# Side-chain swaps in a nanobody against a PaaI family thioesterase

The target is a PaaI family thioesterase from Bacteroidales, possibly one domain of a larger protein. The site is a patch of strands, bearing hydrophobic and charged side chains, beside a mostly polar loop. All structures and effects on binding described here are computed estimates rather than measurements.

Target sequence: MEEKEHIHYDQFAKNSGIKLVEAKNGEAIAKMEIRNMHLNGLNLVHGGALFTLADFTLGAAVNSLGGAHVTMSASIHYVKSAKEGTLIGISKQVSAGRTIATYDVEIRLEATNDLIAIVRGNSFKKS

Starting nanobody (VHH), 112 residues: EVQLVESGGGLVQAGGSLRLSCVASGITLNGRWLAWYRQPPGNERDWVATIVRSYASAADSVKGRFTVSRDNAKNTLYLQMNSLEPEDTATYYCWDTDSKIWGQGTLVTVSS

Numbering is sequential along each chain and follows no antibody scheme. Each step alters the nanobody and is compared with the reference, the best design so far.

## Thr50→Glu

Thr50, in CDR2, hydrogen-bonds to the backbone of target Glu110. The swap worsens predicted binding. Glu50 loses that bond and only grazes target Asn113, while binder Trp33 gives up part of its packing. A longer, acidic side chain probably fits poorly beside the target's glutamate.

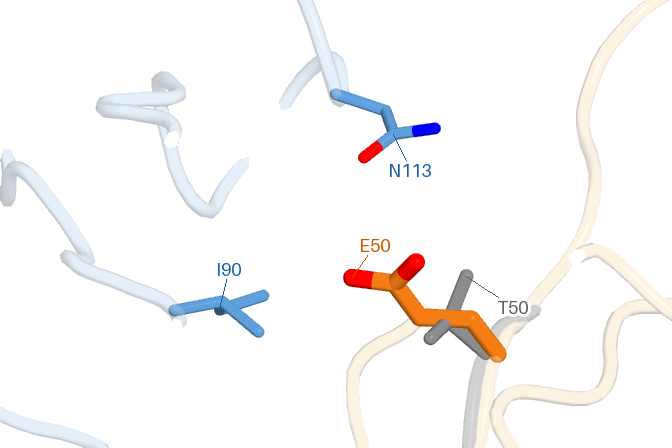
Thr50→Glu near target Ile90 and Asn113, with the old binder overlaid on the new pose, the old side chain gray, the new orange and target residues blue. Throughout, dashed lines are the polar contacts of just the one model drawn; some don't hold up in repeat predictions, and the text doesn't count them.

## Ser54→Pro + Thr97→Pro

Ser54 (CDR2) hydrogen-bonds to target Glu22, and Thr97 (CDR3) to target Asn113. With both prolines, predicted binding comes out far weaker than for the reference. No reliable pose emerges. Proline removes each hydroxyl and constrains the backbone, so either swap could be responsible.

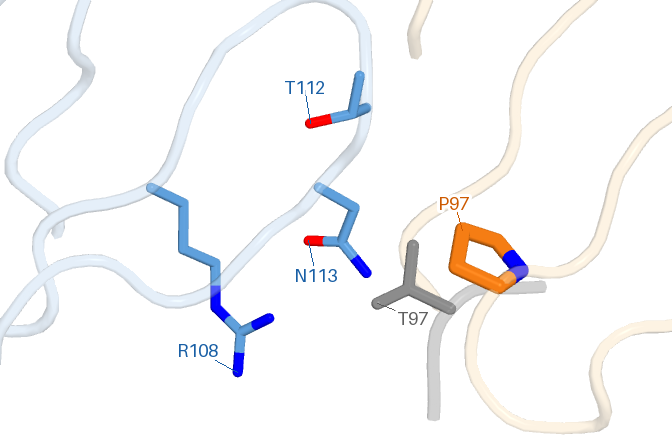
Thr97→Pro with target Arg108, Thr112 and Asn113.

## Trp33→Leu

Trp33, in CDR1, lies against target Ile88, Ile90 and residues 108–110, and hydrogen-bonds to target Asn113. Leucine makes for an essentially unchanged binder in the prediction. It only brushes the target, but framework Trp47 gains packing on target Thr112 and Asn113, which may offset the loss.

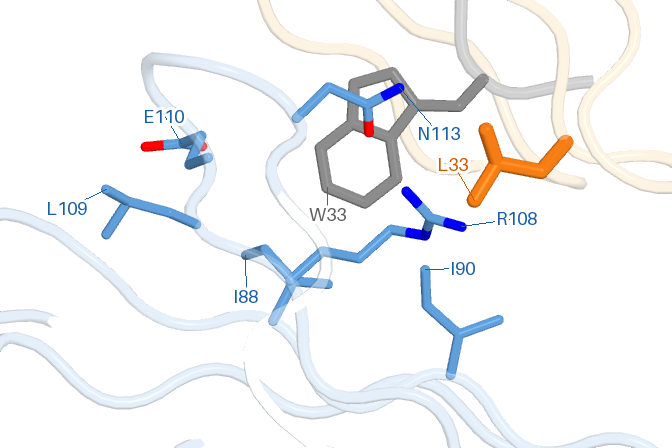
Trp33→Leu with target Ile88, Ile90, Arg108, Glu110 and Asn113.

## Thr97→Gln

Thr97 both touches and hydrogen-bonds to target Asn113. In terms of predicted binding, glutamine is neither a gain nor a loss. It rests against target Arg108 and Asn113 without the hydrogen bond, apparently an even trade in this design.

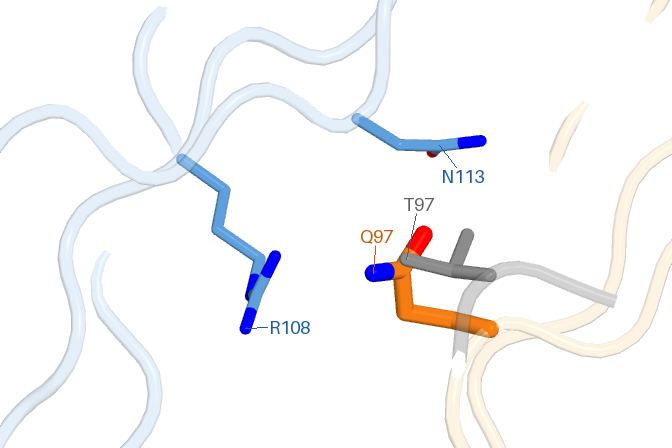
Thr97→Gln with target Arg108 and Asn113.

## Trp33→Asp

Here a small acid replaces the ring that spans target Ile88, Ile90 and the neighboring loop. According to the prediction, the variant binds about as well as the reference. Asp33 makes no lasting contact, and the pose shifts, bringing binder Val52 onto target Ile29. Despite its broad footprint, the tryptophan seems dispensable.

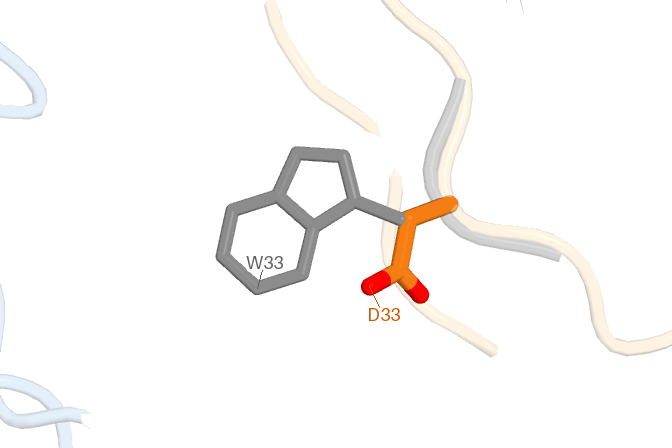
Trp33→Asp, with the old binder overlaid on the new pose and no target residue near enough to draw.

## Arg32→Lys + Trp33→Met

Arg32 has no stable target contact, whereas Trp33 bridges strands and loop. Predicted binding improves, and the pair enters the reference. Lys32 also stays clear of the target, Met33 lies against target Arg108 and Asn113, and binder Arg53 gains a salt bridge to target Glu27. Flexible methionine may let the surfaces settle together, although neither swap is tested alone.

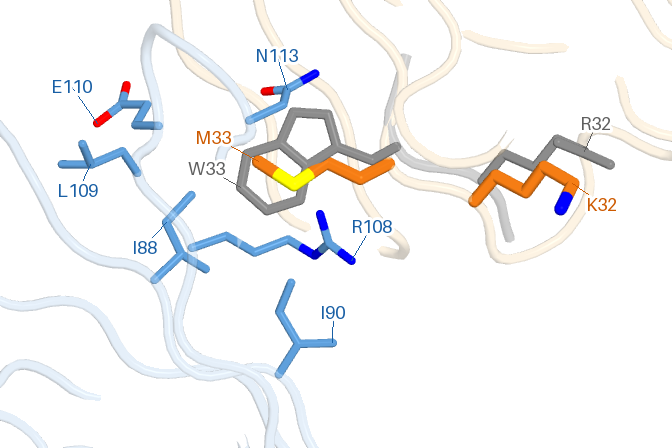
Arg32→Lys + Trp33→Met with target Ile88, Ile90, Arg108, Glu110 and Asn113.

## Arg53→Ser + Trp95→Gln

Arg53 (CDR2) pairs with target Glu27, covers Ile29 and bonds to the Ser91 backbone, while Trp95 (CDR3) leans on target Asn113. With these swaps, modelled binding is much weaker. Ser53 hydrogen-bonds to target Glu22, and Gln95 holds no contact. Losing a charge and two large packing surfaces plausibly explains the drop, but their shares cannot be separated.

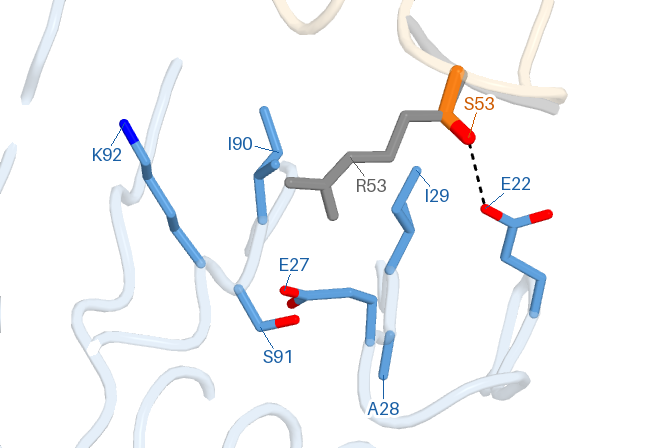
Arg53→Ser with target Glu22, Glu27, Ile29 and Ser91.

## Val52→Phe

Val52, in CDR2, touches target Ile90. Phenylalanine makes for a better predicted binder and is carried forward. Its ring reaches both Ile29 and Ile90 of the target, probably burying more of this hydrophobic patch. Binder Arg53 moves its salt bridge from target Glu27 to Glu22, and binder Thr50 and Trp95 gain packing on target Glu110 and Thr112, respectively.

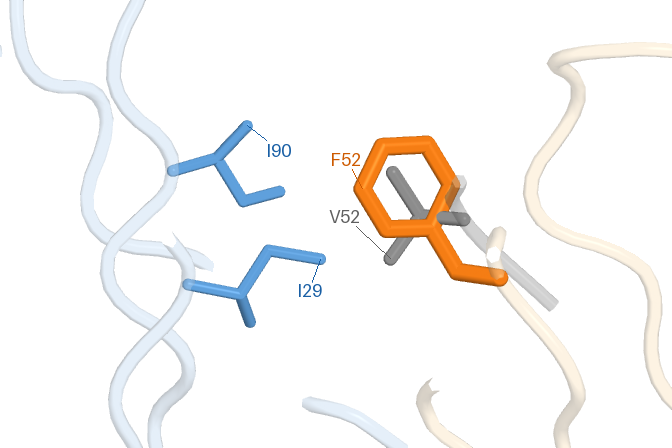
Val52→Phe with target Ile29 and Ile90.

## Arg53→Lys + Ser54→Tyr

Arg53 and Ser54 now both engage target Glu22, and the arginine also covers target Ile29. For predicted binding, this pair is a large setback. Lys53 keeps the charge but no steady contact, and Tyr54 lies against target Glu22 and Ile29 without a hydrogen bond. Packing seems a poor substitute for the polar bonds to this glutamate.

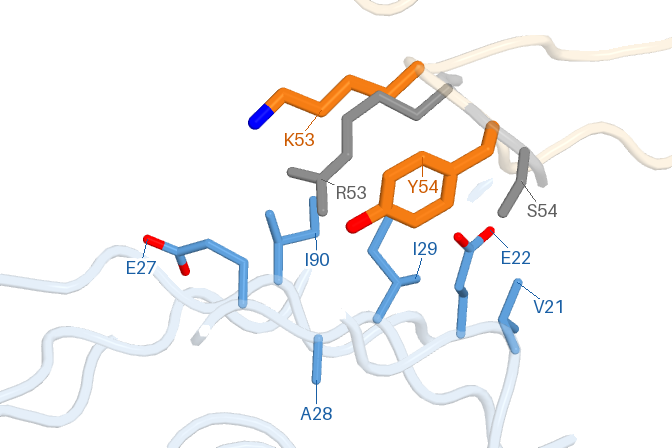
Arg53→Lys + Ser54→Tyr with target Glu22, Glu27 and Ile29.

## Ser54→Leu + Tyr55→Arg

Ser54 bonds to target Glu22, while Tyr55 (CDR2) nestles against target Val21, Lys31 and Ile88 and hydrogen-bonds to Glu110. According to the prediction, the variant binds far worse. It cannot be placed with confidence. Leucine offers no hydroxyl, and arginine may be repelled by target Lys31; either could contribute.

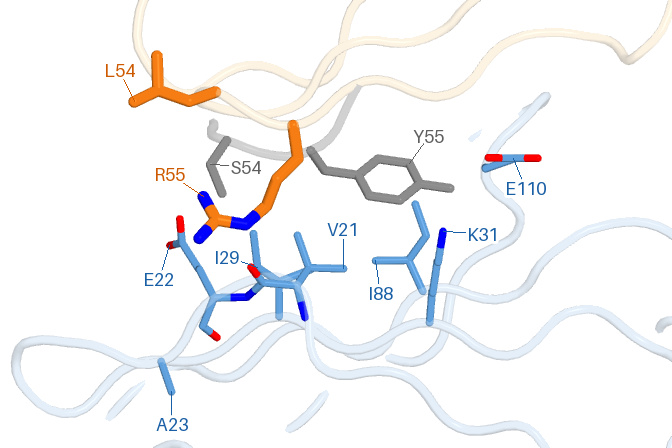
Ser54→Leu + Tyr55→Arg, overlaid on the earlier pose, with target Val21, Glu22, Lys31, Ile88 and Glu110.

## Ser54→Gly

This swap removes only the side chain that bonds to target Glu22. Predicted binding worsens sharply. Gly54 merely skims target Val21 and Glu22. The lost hydroxyl, missing from every replacement tried here, is the likely cause, perhaps compounded by a looser loop.

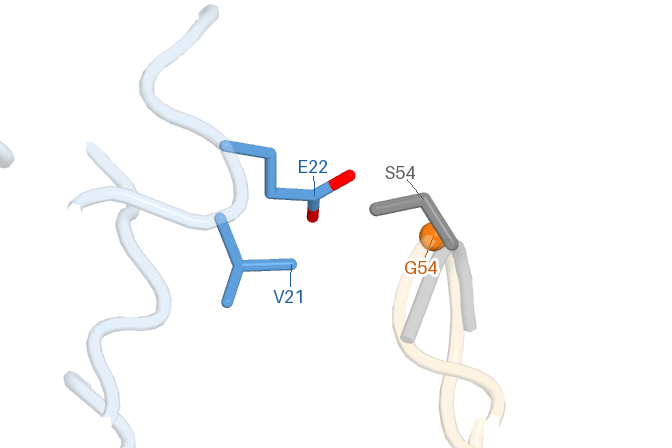
Ser54→Gly with target Val21 and Glu22.

## Thr97→Gln with Lys32, Met33 and Phe52

Thr97 still bonds to target Asn113 in the current reference. With glutamine, computed binding now comes out far weaker. Gln97 keeps the bond, but binder Met33 leaves target Asn113 and binder Thr50 loses its hold on target Glu110. The longer side chain may displace its neighbors, so a swap tolerated in one design can be costly in another.

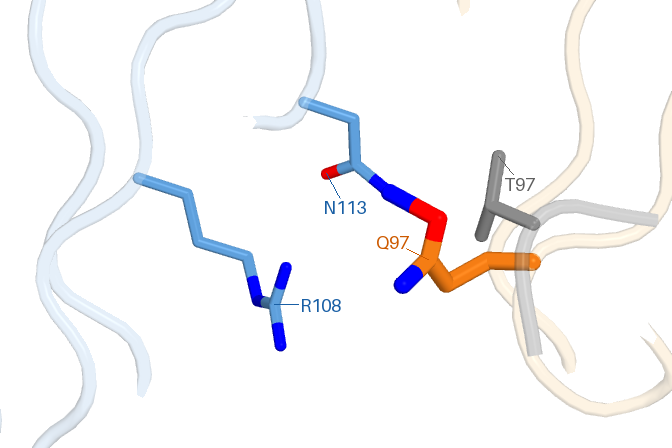
Thr97→Gln with target Arg108 and Asn113, the old binder overlaid on the new pose.

## Met33→Leu

Met33 rests against target Asn113. Leucine makes for a much worse predicted binder. It keeps that contact, yet binder Thr50 and Trp95 lose their packing on target Glu110 and Thr112. Leucine matched tryptophan earlier, so its branched shape may be a liability only in this rearranged interface.

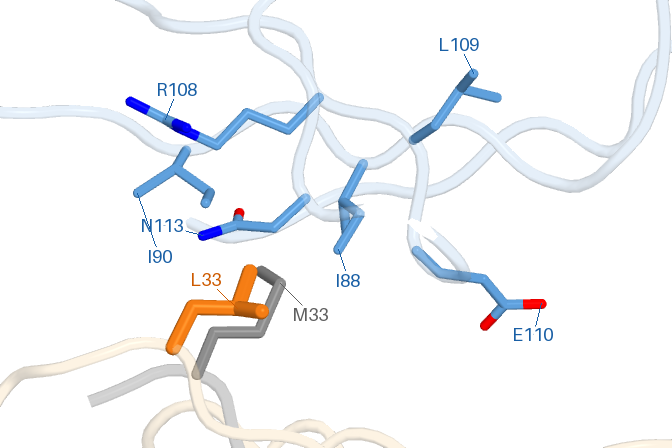
Met33→Leu with target Ile90, Arg108, Glu110 and Asn113.

## Lys100→Asn

Lys100, in CDR3, makes only glancing contact with target Thr112. In terms of predicted binding, asparagine is an improvement, and it joins the reference. Asn100 has no persistent target contact, so the contacts do not explain the gain.

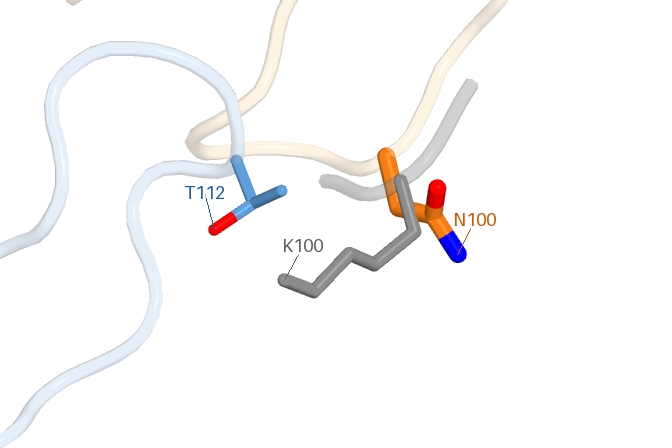
Lys100→Asn with target Thr112.

## Asp98→Val

Asp98, in CDR3, hydrogen-bonds to target Asn113. The valine variant is predicted to bind worse than the reference. Val98 hardly reaches the asparagine and cannot accept a hydrogen bond from its amide, which probably accounts for the loss.

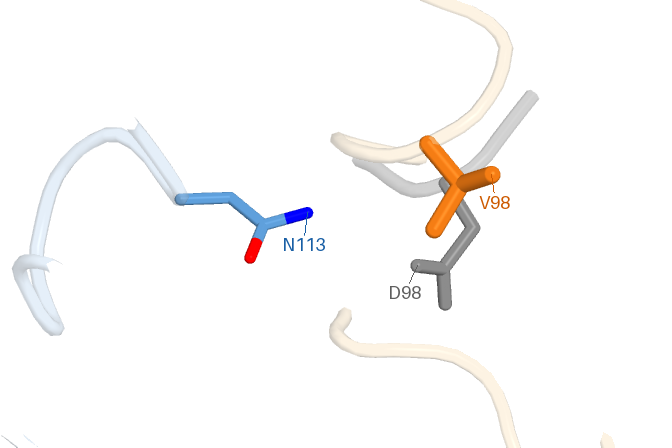
Asp98→Val with target Asn113.

## Phe52→Ile + Tyr55→Ile

Phe52 covers target Ile29 and Ile90, and Tyr55 spans target Val21, Lys31, Ile88 and Glu110. Predicted binding worsens greatly. No dependable pose is found. Hydrophobicity alone seems insufficient without the rings' reach and the tyrosine hydroxyl, though neither swap is isolated.

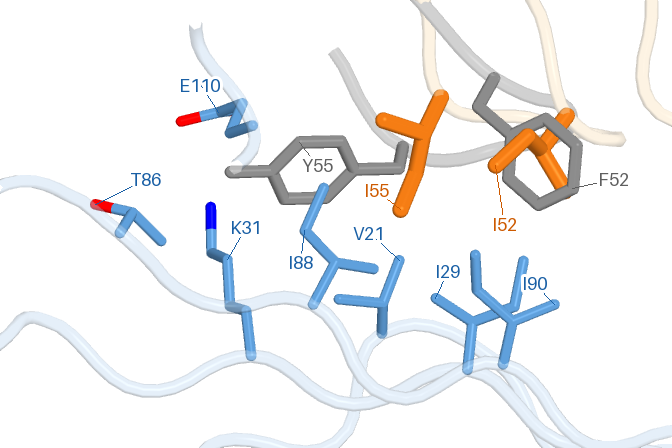
Phe52→Ile + Tyr55→Ile with target Val21, Ile29, Lys31, Ile88, Ile90 and Glu110.

## The resulting design

The best design carries Arg32→Lys + Trp33→Met + Val52→Phe + Lys100→Asn. It is predicted to bind far better than the starting nanobody, through a confidently modelled interface.

Final sequence: EVQLVESGGGLVQAGGSLRLSCVASGITLNGKMLAWYRQPPGNERDWVATIFRSYASAADSVKGRFTVSRDNAKNTLYLQMNSLEPEDTATYYCWDTDSNIWGQGTLVTVSS

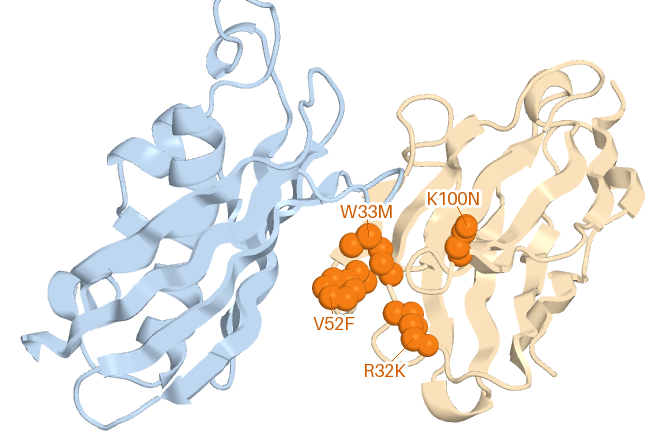
The final complex, with the target pale blue, the binder pale orange and side chains that differ from the start as orange spheres.

## What the target asks of a binder

On the strands, the predictions favor aromatic side chains from CDR2: Phe52 over target Ile29 and Ile90, and Tyr55 among target Val21, Lys31 and Ile88. Target Glu22 is best met by the small hydroxyl of binder Ser54 and the charge of Arg53, although the evidence for Arg53 and Tyr55 comes only from paired swaps.

The target's loop favors hydrogen-bonding partners. Binder Thr50, Tyr55 and Ser57 bond to target Glu110, and binder Thr97 and Asp98 to target Asn113, beside the flexible Met33. Binder Tyr37 bonds to the target's Ala111 backbone, while Trp47 and Trp95 add packing along the loop. Lys32 and Asn100 belong to the favored design without steady contacts.

The predictions argue against an acid at binder position 50, loss of the Ser54 hydroxyl, and valine at 98. Once Lys32, Met33 and Phe52 are in place, they also disfavor leucine at 33 and glutamine at 97.